# Side-chain changes in an antibody against the ATP synthase epsilon chain

An exposed β-sheet poses a mixed chemical problem. Hydrophobic side chains lie beside charged and polar groups, and a binder must cover the former without depriving the latter of hydrogen bonds. The site on the bacterial ATP synthase epsilon chain was such a surface, with leucines, a tyrosine and a glutamate on strands bordered by loops.

Target sequence: MKLSLHILTPDKEVLKEEVDEVLVPTVNGELGILPNHVSLLTQIQPGELITINSGKRNSYAITGGYLEVNNNQVNVLGDYAIRSEDIEISKAEEAKKKAEAMMKDKESVENFAEIEAQLRRSLLELKVAQRRRRPQ

Starting antibody Fv: VH: QVQLVQSGAEVKKPGSSVKVSCKASGGKKTTYFIHWVRQAPGQGLEYLGYIMPPTGSTNYNEKFKGRVTITADKSTSTAYMELSSLRSEDTAVYYCAREDVKGSGVDYFYWGQGTMVTVSS VL: DVVMTQSPLSLPVTLGQPASISCRSSQSLQLGGLPPQLYWFQQRPGQSPRRLIYKVSNRDSGVPDRFSGSGSGTDFTLKISRVEAEDVGVYYCMQLLALPGTFGQGTKLEIK

The predicted pose of the binder on its target:
Amino acid sequence: MKLSLHILTPDKEVLKEEVDEVLVPTVNGELGILPNHVSLLTQIQPGELITINSGKRNSYAITGGYLEVNNNQVNVLGDYAIRSEDIEISKAEEAKKKAEAMMKDKESVENFAEIEAQLRRSLLELKVAQRRRRPQ
Amino acid sequence: QVQLVQSGAEVKKPGSSVKVSCKASGGKKTTYFIHWVRQAPGQGLEYLGYIMPPTGSTNYNEKFKGRVTITADKSTSTAYMELSSLRSEDTAVYYCAREDVKGSGVDYFYWGQGTMVTVSS
Amino acid sequence: DVVMTQSPLSLPVTLGQPASISCRSSQSLQLGGLPPQLYWFQQRPGQSPRRLIYKVSNRDSGVPDRFSGSGSGTDFTLKISRVEAEDVGVYYCMQLLALPGTFGQGTKLEIK
């Protein structure tokens, strides 16, 4: 028995696939969603979303969003999502350094919240990508 | 800012159906929910269900099982709620509400003006 | 379905005094440390509802800071630090964690 998983952002469908389990990020670690899970709708934390299908794990960086579970349908709705293999580490490091420099110059930028969001995104991408580089 | 404009008041006979529309104007391309809620005269709020237009996913209050259908047309930014087999106790103001979802930042919640549906013999 | 129980159902308050409204859920709304999808709505006479509070304690844009929400688990509270004439209306809590969403019965706030 499988879950039907849908990961969406406003711009695109990131993933549509059947999986055995979805692990979603929470404040206290991971929440596991298995088939026949009760129906719920909740916000999820920014972090790493993991799919498990026939023993194979795949990982996604998600900046947060909503999780809907309903009749073995799992919908993840977020502002940003990327598969861990698609993260360009050097680009994420560059974006992190740029955001840090701009935050230091508080006086010159009216879009401080946007800069903070970019920094958080870059830190998450680096964390997720570094976990996936190591062979197990 | 999102504005939600609902269709006009309706008078219906028992046993018939009503379809209320809810058109959104403004707003950004985001993931969002459209909720439907009703309020009988002098009574509190009662939840009917929602649709997530990006996926088409719906969830309904079991009290209305088989009588309520919620749909959306993304091309016109319009959601619909249809209630069938109407009874006098279905007389109420019907509201749509839009909840915009953000991964970070402030969530936004907008209400339509309400649509009075009167069911009388 | 999760039953949301509000108390009191009628709340007469003197202008300038504090008010407190309780909302209790029939089951815990706590999931994995995530903020519960617990909302507070205000409905002024003759108007559509409007959201005041989302995720237990976050004020919506334009909501005065005299409104605050708190709580966890099964027990949630809306407080108004100093009631003003414009606060007259009915207040509802709502949960949207365990589907379907459900409202409390409402609390009618009146002056005097």

All structures were models, and their binding effects were predicted rather than measured. Binder residues carry HC (heavy chain) or LC (light chain), and unprefixed residues belong to the target; numbering is sequential along each chain. Each variant was built on and compared with the reference, the best design up to that point.

## HC F33R/K102R

HC F33 in CDR-H1 lay against target L41 and Y66, while HC K102 in CDR-H3 only grazed Q43 and D79. With both changed to arginine, predicted binding fell far below that of the starting design, which remained the reference.

The model could not place this variant reliably. Putting a charge where a ring had covered hydrophobic surface was a plausible cause, but the two changes were not separated.

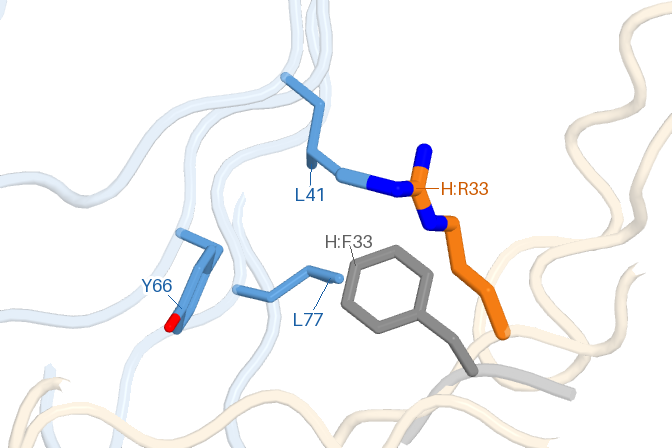
HC F33R is shown with target L41, Y66 and L77, with the old side chain gray, the new one orange and target residues blue. These views use one predicted model apiece and draw its polar contacts as dashes; the text follows the consensus of the predictions, so the two can differ.

## HC M52L

HC M52 in CDR-H2 rested on target E68 and L77. Leucine seemed to help predicted binding, and this variant became the reference.

HC L52 contacted N75 and L77. Nearby, HC F33 gained E68 and L77, and HC T55 shifted from L8 and N75 to H6. The shorter, branched side chain may have let the neighboring ring settle more fully onto the sheet.

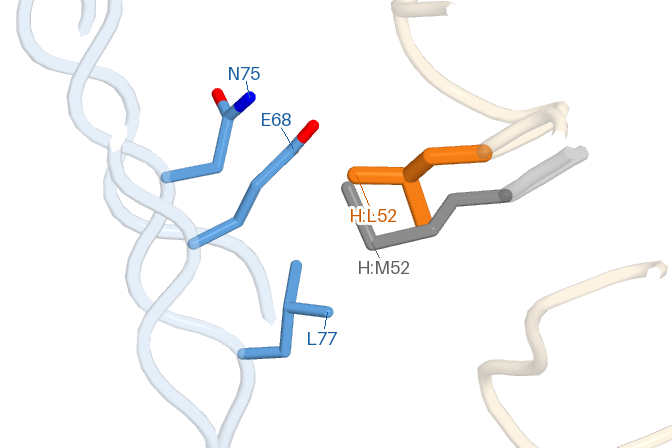
HC M52L is shown with target E68, N75 and L77.

## HC P54R

HC P54 in CDR-H2 made only glancing contact with target L8. After the change to arginine, the binder was predicted to bind more tightly, and the change was carried forward.

HC R54 lay along L8 and hydrogen-bonded to the backbone of T9 and K12. Arginine probably suited this spot because its aliphatic stem could cover a leucine while its tip donated hydrogen bonds, which proline cannot do.

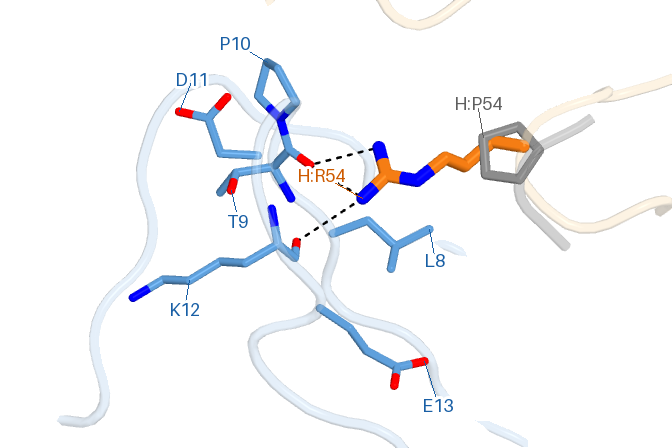
HC P54R is shown with the target segment from L8 to E13.

## HC E99Y/LC L34R

HC E99 in CDR-H3 hydrogen-bonded to target Y66, and LC L34 in CDR-L1 nestled among T26, L31, T42 and I44. Computationally, the variant with tyrosine and arginine at these positions bound less favorably than the reference, and it was set aside.

HC Y99 bonded to and lay against Y66. LC R34 turned toward Q43, I44 and Q45, hydrogen-bonding to Q43, while LC P35 and LC Q37 lost contacts with T42. A charge in a leucine's niche may have disturbed the loop, although the tyrosine could also have contributed.

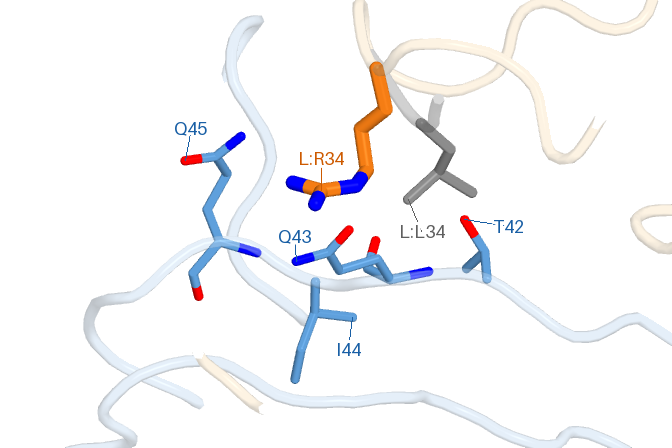
LC L34R is shown with target T42, Q43, I44 and Q45, with the old binder overlaid on the new pose.

## LC Y39F

LC Y39 in CDR-L1 just reached target Y66. Phenylalanine left predicted binding level with the reference, which was retained.

LC F39 had no consistent target contact, suggesting that the hydroxyl had contributed little.

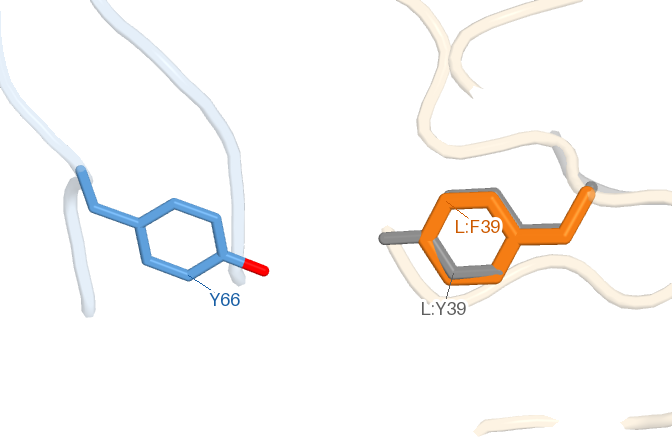
LC Y39F is shown with target Y66.

## HC K102Y

HC K102 sat at the fringe of target Q43 and D79. Tyrosine seemed not to matter for predicted binding and was not adopted.

HC Y102 only brushed D79. Despite their opposite charges, the lysine and that aspartate had apparently formed no important pair.

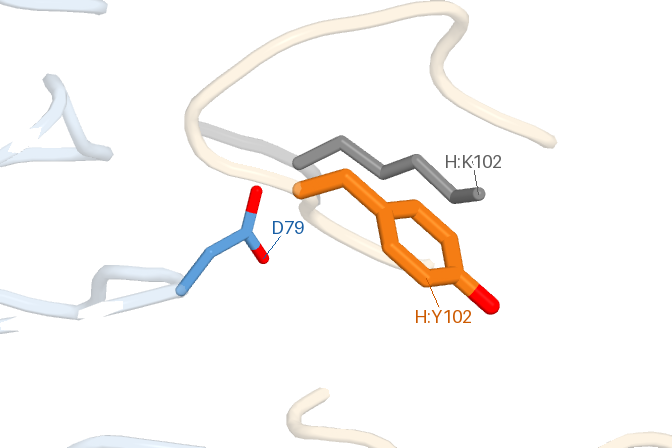
HC K102Y is shown with target D79.

## HC H35A

HC H35 in CDR-H1 touched target L41 only lightly. After truncation to alanine, the binder was expected to bind more loosely, so histidine stayed.

HC A35 made no steady contact. HC F33 lost E68 and L77, and HC L52 moved from N75 to E68. The histidine probably mattered by holding its neighbors in position.

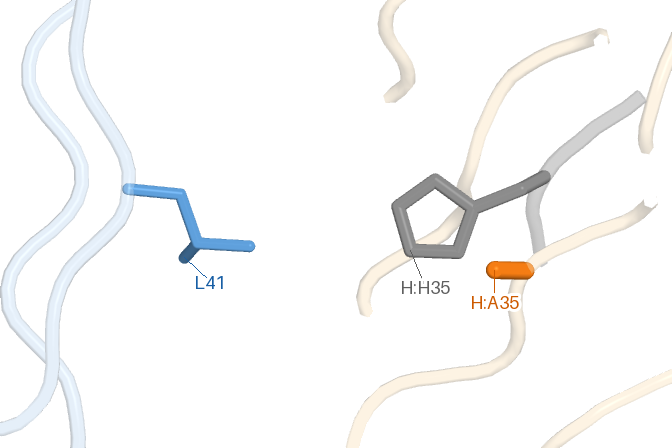
HC H35A is shown with target L41.

## HC G105R

HC G105 in CDR-H3 skimmed target Q43. In the calculations, the arginine variant bound comparably to the reference and was not kept.

HC R105 found no lasting partner on the target and presumably faced solvent.

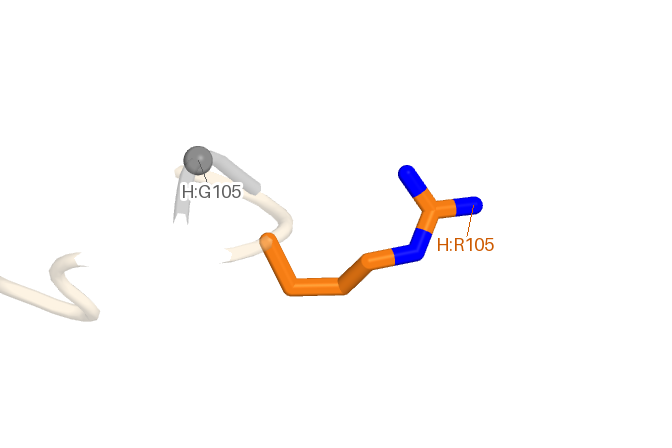
HC G105R is shown with the old binder overlaid on the new pose and no target residue close enough to draw.

## LC G33N

LC G33 in CDR-L1 made faint contact with target loop residues T26, V27 and N28. With asparagine there, predicted binding went down, and the reference stood.

LC N33 leaned on V27, but LC P35 lost its backbone hydrogen bond to T42 and its contact with Q43, and LC L97 lost T42. Glycine may have permitted a loop shape that asparagine distorted.

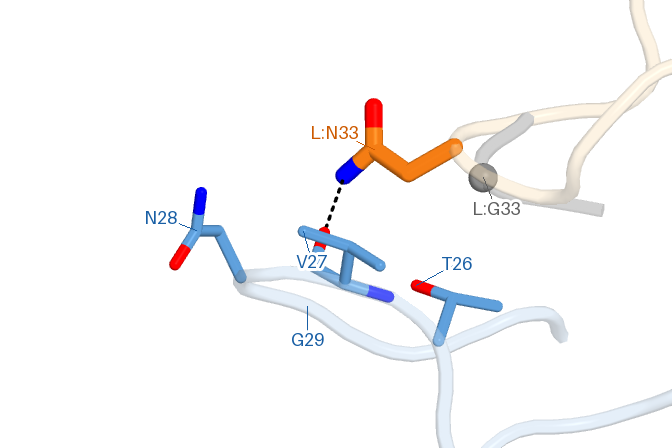
LC G33N is shown with target T26, V27, N28 and G29.

## HC Y50Q

HC Y50 in CDR-H2 covered target L41 and E68 and hydrogen-bonded to E68. Glutamine seemed to hurt predicted binding severely and was rejected.

HC Q50 kept the hydrogen bond but not the packing, and HC F33 and HC E99 lost interactions with Y66. The bond alone appeared insufficient: the ring probably both filled space and supported its neighbors.

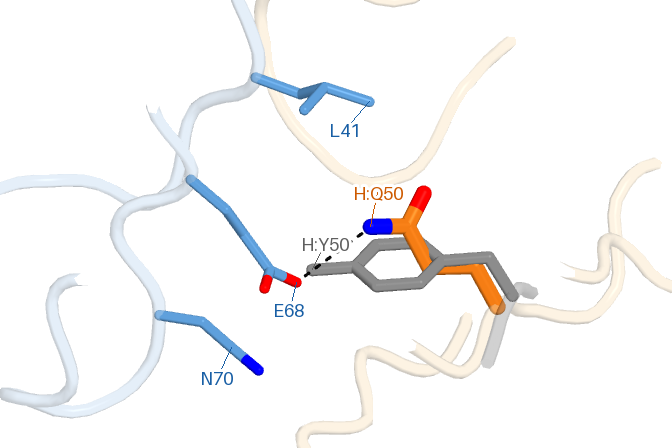
HC Y50Q is shown with target L41, E68 and N70.

## HC T31I/LC A98F

HC T31 in CDR-H1 contacted target L77, and LC A98 in CDR-L3 scarcely reached S39. After the changes to isoleucine and phenylalanine, the binder was predicted to bind more tightly and became the reference.

HC I31 spanned L8, T9, P10 and L77, while LC F98 met V38. HC K29 gained a salt bridge with D11, and HC R54 a hydrogen bond to the P10 backbone. Greater hydrophobic coverage was the likely reason, though neither change could be credited alone.

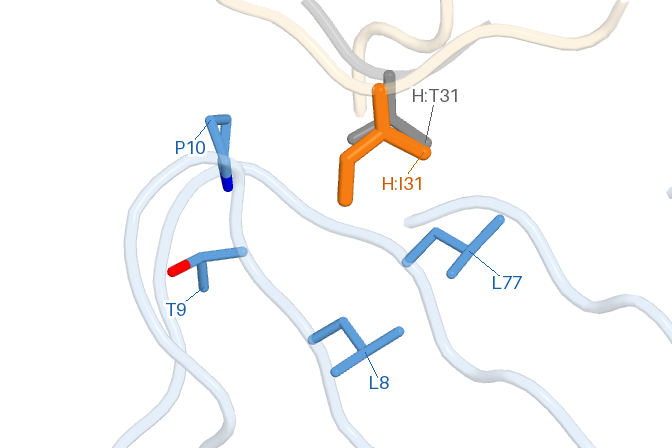
HC T31I is shown with target L8, T9, P10 and L77.

## HC K29F

HC K29 in CDR-H1 formed the salt bridge with target D11. As modelled, the phenylalanine variant bound about as well as the reference, which stayed in place.

HC F29 had no persistent target contact. The lost bridge was probably worth little, as is common for ion pairs exposed to water.

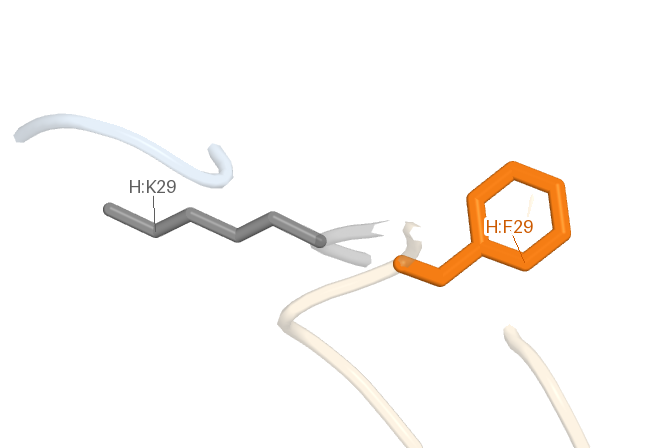
HC K29F is shown with the old binder overlaid on the new pose and no target residue near enough to draw.

## LC L31Y

LC L31 in CDR-L1 grazed target L40. With tyrosine there, predicted binding was flat, and leucine was retained.

LC Y31 contacted target L31, H37 and L40 and hydrogen-bonded to H37, while the adjacent backbone gained bonds to T26 and V27. However, LC L96 lost L41, which may have offset these gains.

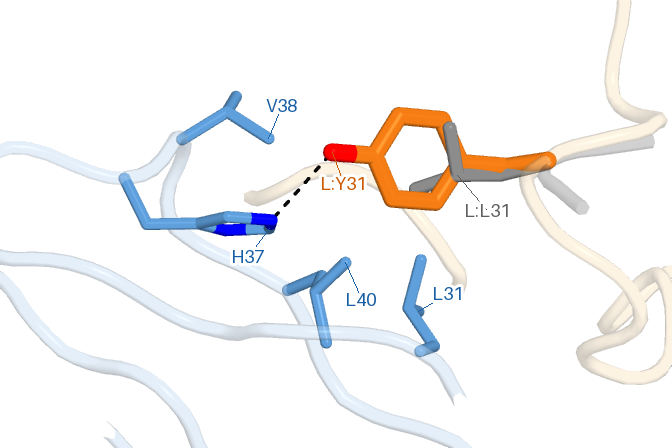
LC L31Y is shown with target L31, H37, V38 and L40.

## HC G103K/D107S

In CDR-H3, the backbone of HC G103 hydrogen-bonded to target D79, and HC D107 bonded to Q43. Changing them to lysine and serine seemed to weaken predicted binding, so neither change was kept.

HC K103 lay against D79 and A117, and HC S107 only brushed Q43 and Y66. Both original bonds disappeared, and a new one from the HC G105 backbone to Q43 apparently did not compensate. Each change's share remained unknown.

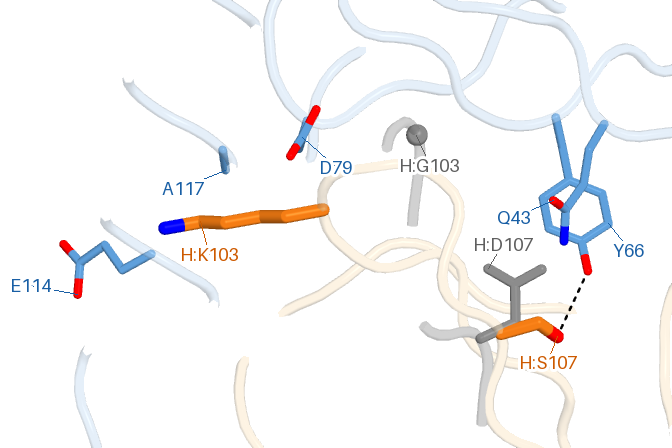
HC G103K/D107S is shown with target Q43, Y66, D79, E114 and A117, with the old binder overlaid on the new pose.

## HC E99M

HC E99 both hydrogen-bonded to and rested against target Y66. After the change to methionine, the binder was expected to bind as before, and glutamate stayed.

HC M99 packed against L41 and Y66, HC D107 gained a hydrogen bond to Y66, and HC F33 lost contact with that ring. These exchanges may have balanced, suggesting that no charge was required here.

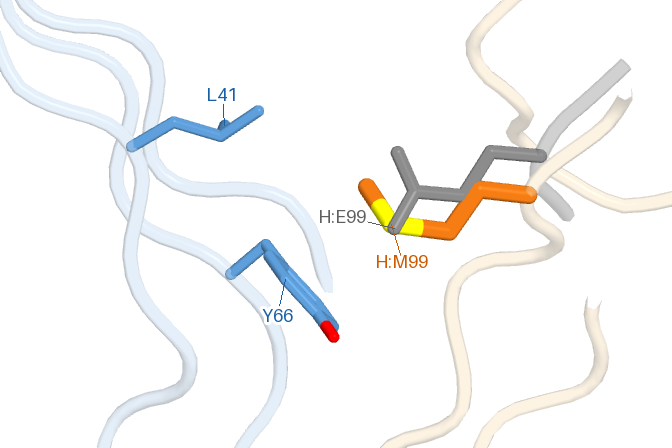
HC E99M is shown with target L41 and Y66.

## HC T55S

HC T55 in CDR-H2 had marginal contact with target H6, L8 and N75. Computationally, the serine variant bound comparably to the reference and was not adopted.

HC S55 kept the same light contacts, and HC R54 lost its bond to P10. Neither that bond nor the threonine methyl appeared important.

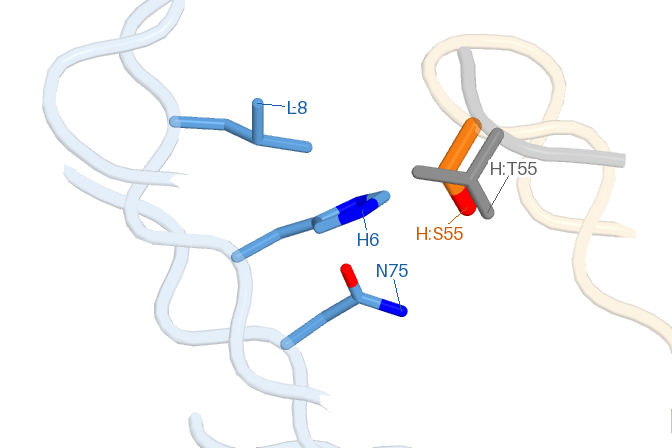
HC T55S is shown with target H6, L8 and N75.

## HC T31I/M52L/P54R with LC A98F

The best design carried these four changes. It was predicted to bind far better than the start, and its interface was modelled with confidence.

Final sequence: VH: QVQLVQSGAEVKKPGSSVKVSCKASGGKKTIYFIHWVRQAPGQGLEYLGYILPRTGSTNYNEKFKGRVTITADKSTSTAYMELSSLRSEDTAVYYCAREDVKGSGVDYFYWGQGTMVTVSS VL: DVVMTQSPLSLPVTLGQPASISCRSSQSLQLGGLPPQLYWFQQRPGQSPRRLIYKVSNRDSGVPDRFSGSGSGTDFTLKISRVEAEDVGVYYCMQLLFLPGTFGQGTKLEIK

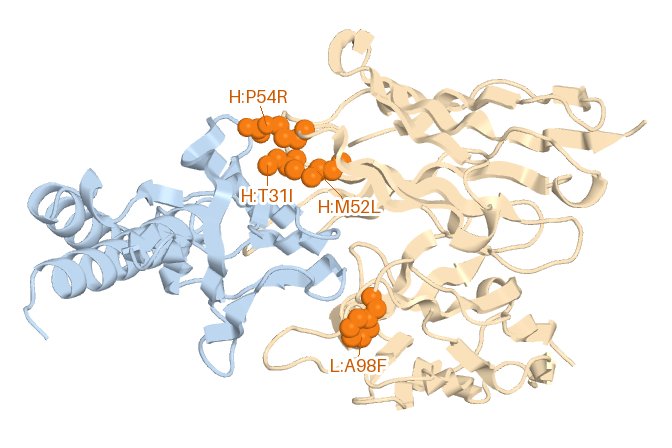
The whole complex shows the target in pale blue and the binder in pale orange, with side chains that differ from the start as orange spheres.

## What the predictions favored

At the center of the site, the predictions favored aromatic rings at HC 33 and HC 50 over the patch formed by target L41, Y66, E68 and L77, with leucine at HC 52 and a supporting histidine at HC 35. Beside the L8 to K12 segment, they favored arginine at HC 54, which combined packing with bonds to the target backbone. Larger hydrophobic residues at HC 31 and LC 98 were favored as a pair. LC L97 and LC L99 bonded to the backbone of L41 and S39, but were never varied.

The changes to avoid were removing the HC Y50 ring, truncating HC H35 and placing asparagine at LC G33. Paired changes that put a positive charge at HC 33, HC 103 or LC 34 also fared poorly. HC 99 accepted methionine, and HC 29, 55, 102 and 105 and LC 31 and 39 tolerated their single changes without benefit. Overall, the predictions favored added contacts that left the central aromatic packing and the surrounding backbone hydrogen bonds intact.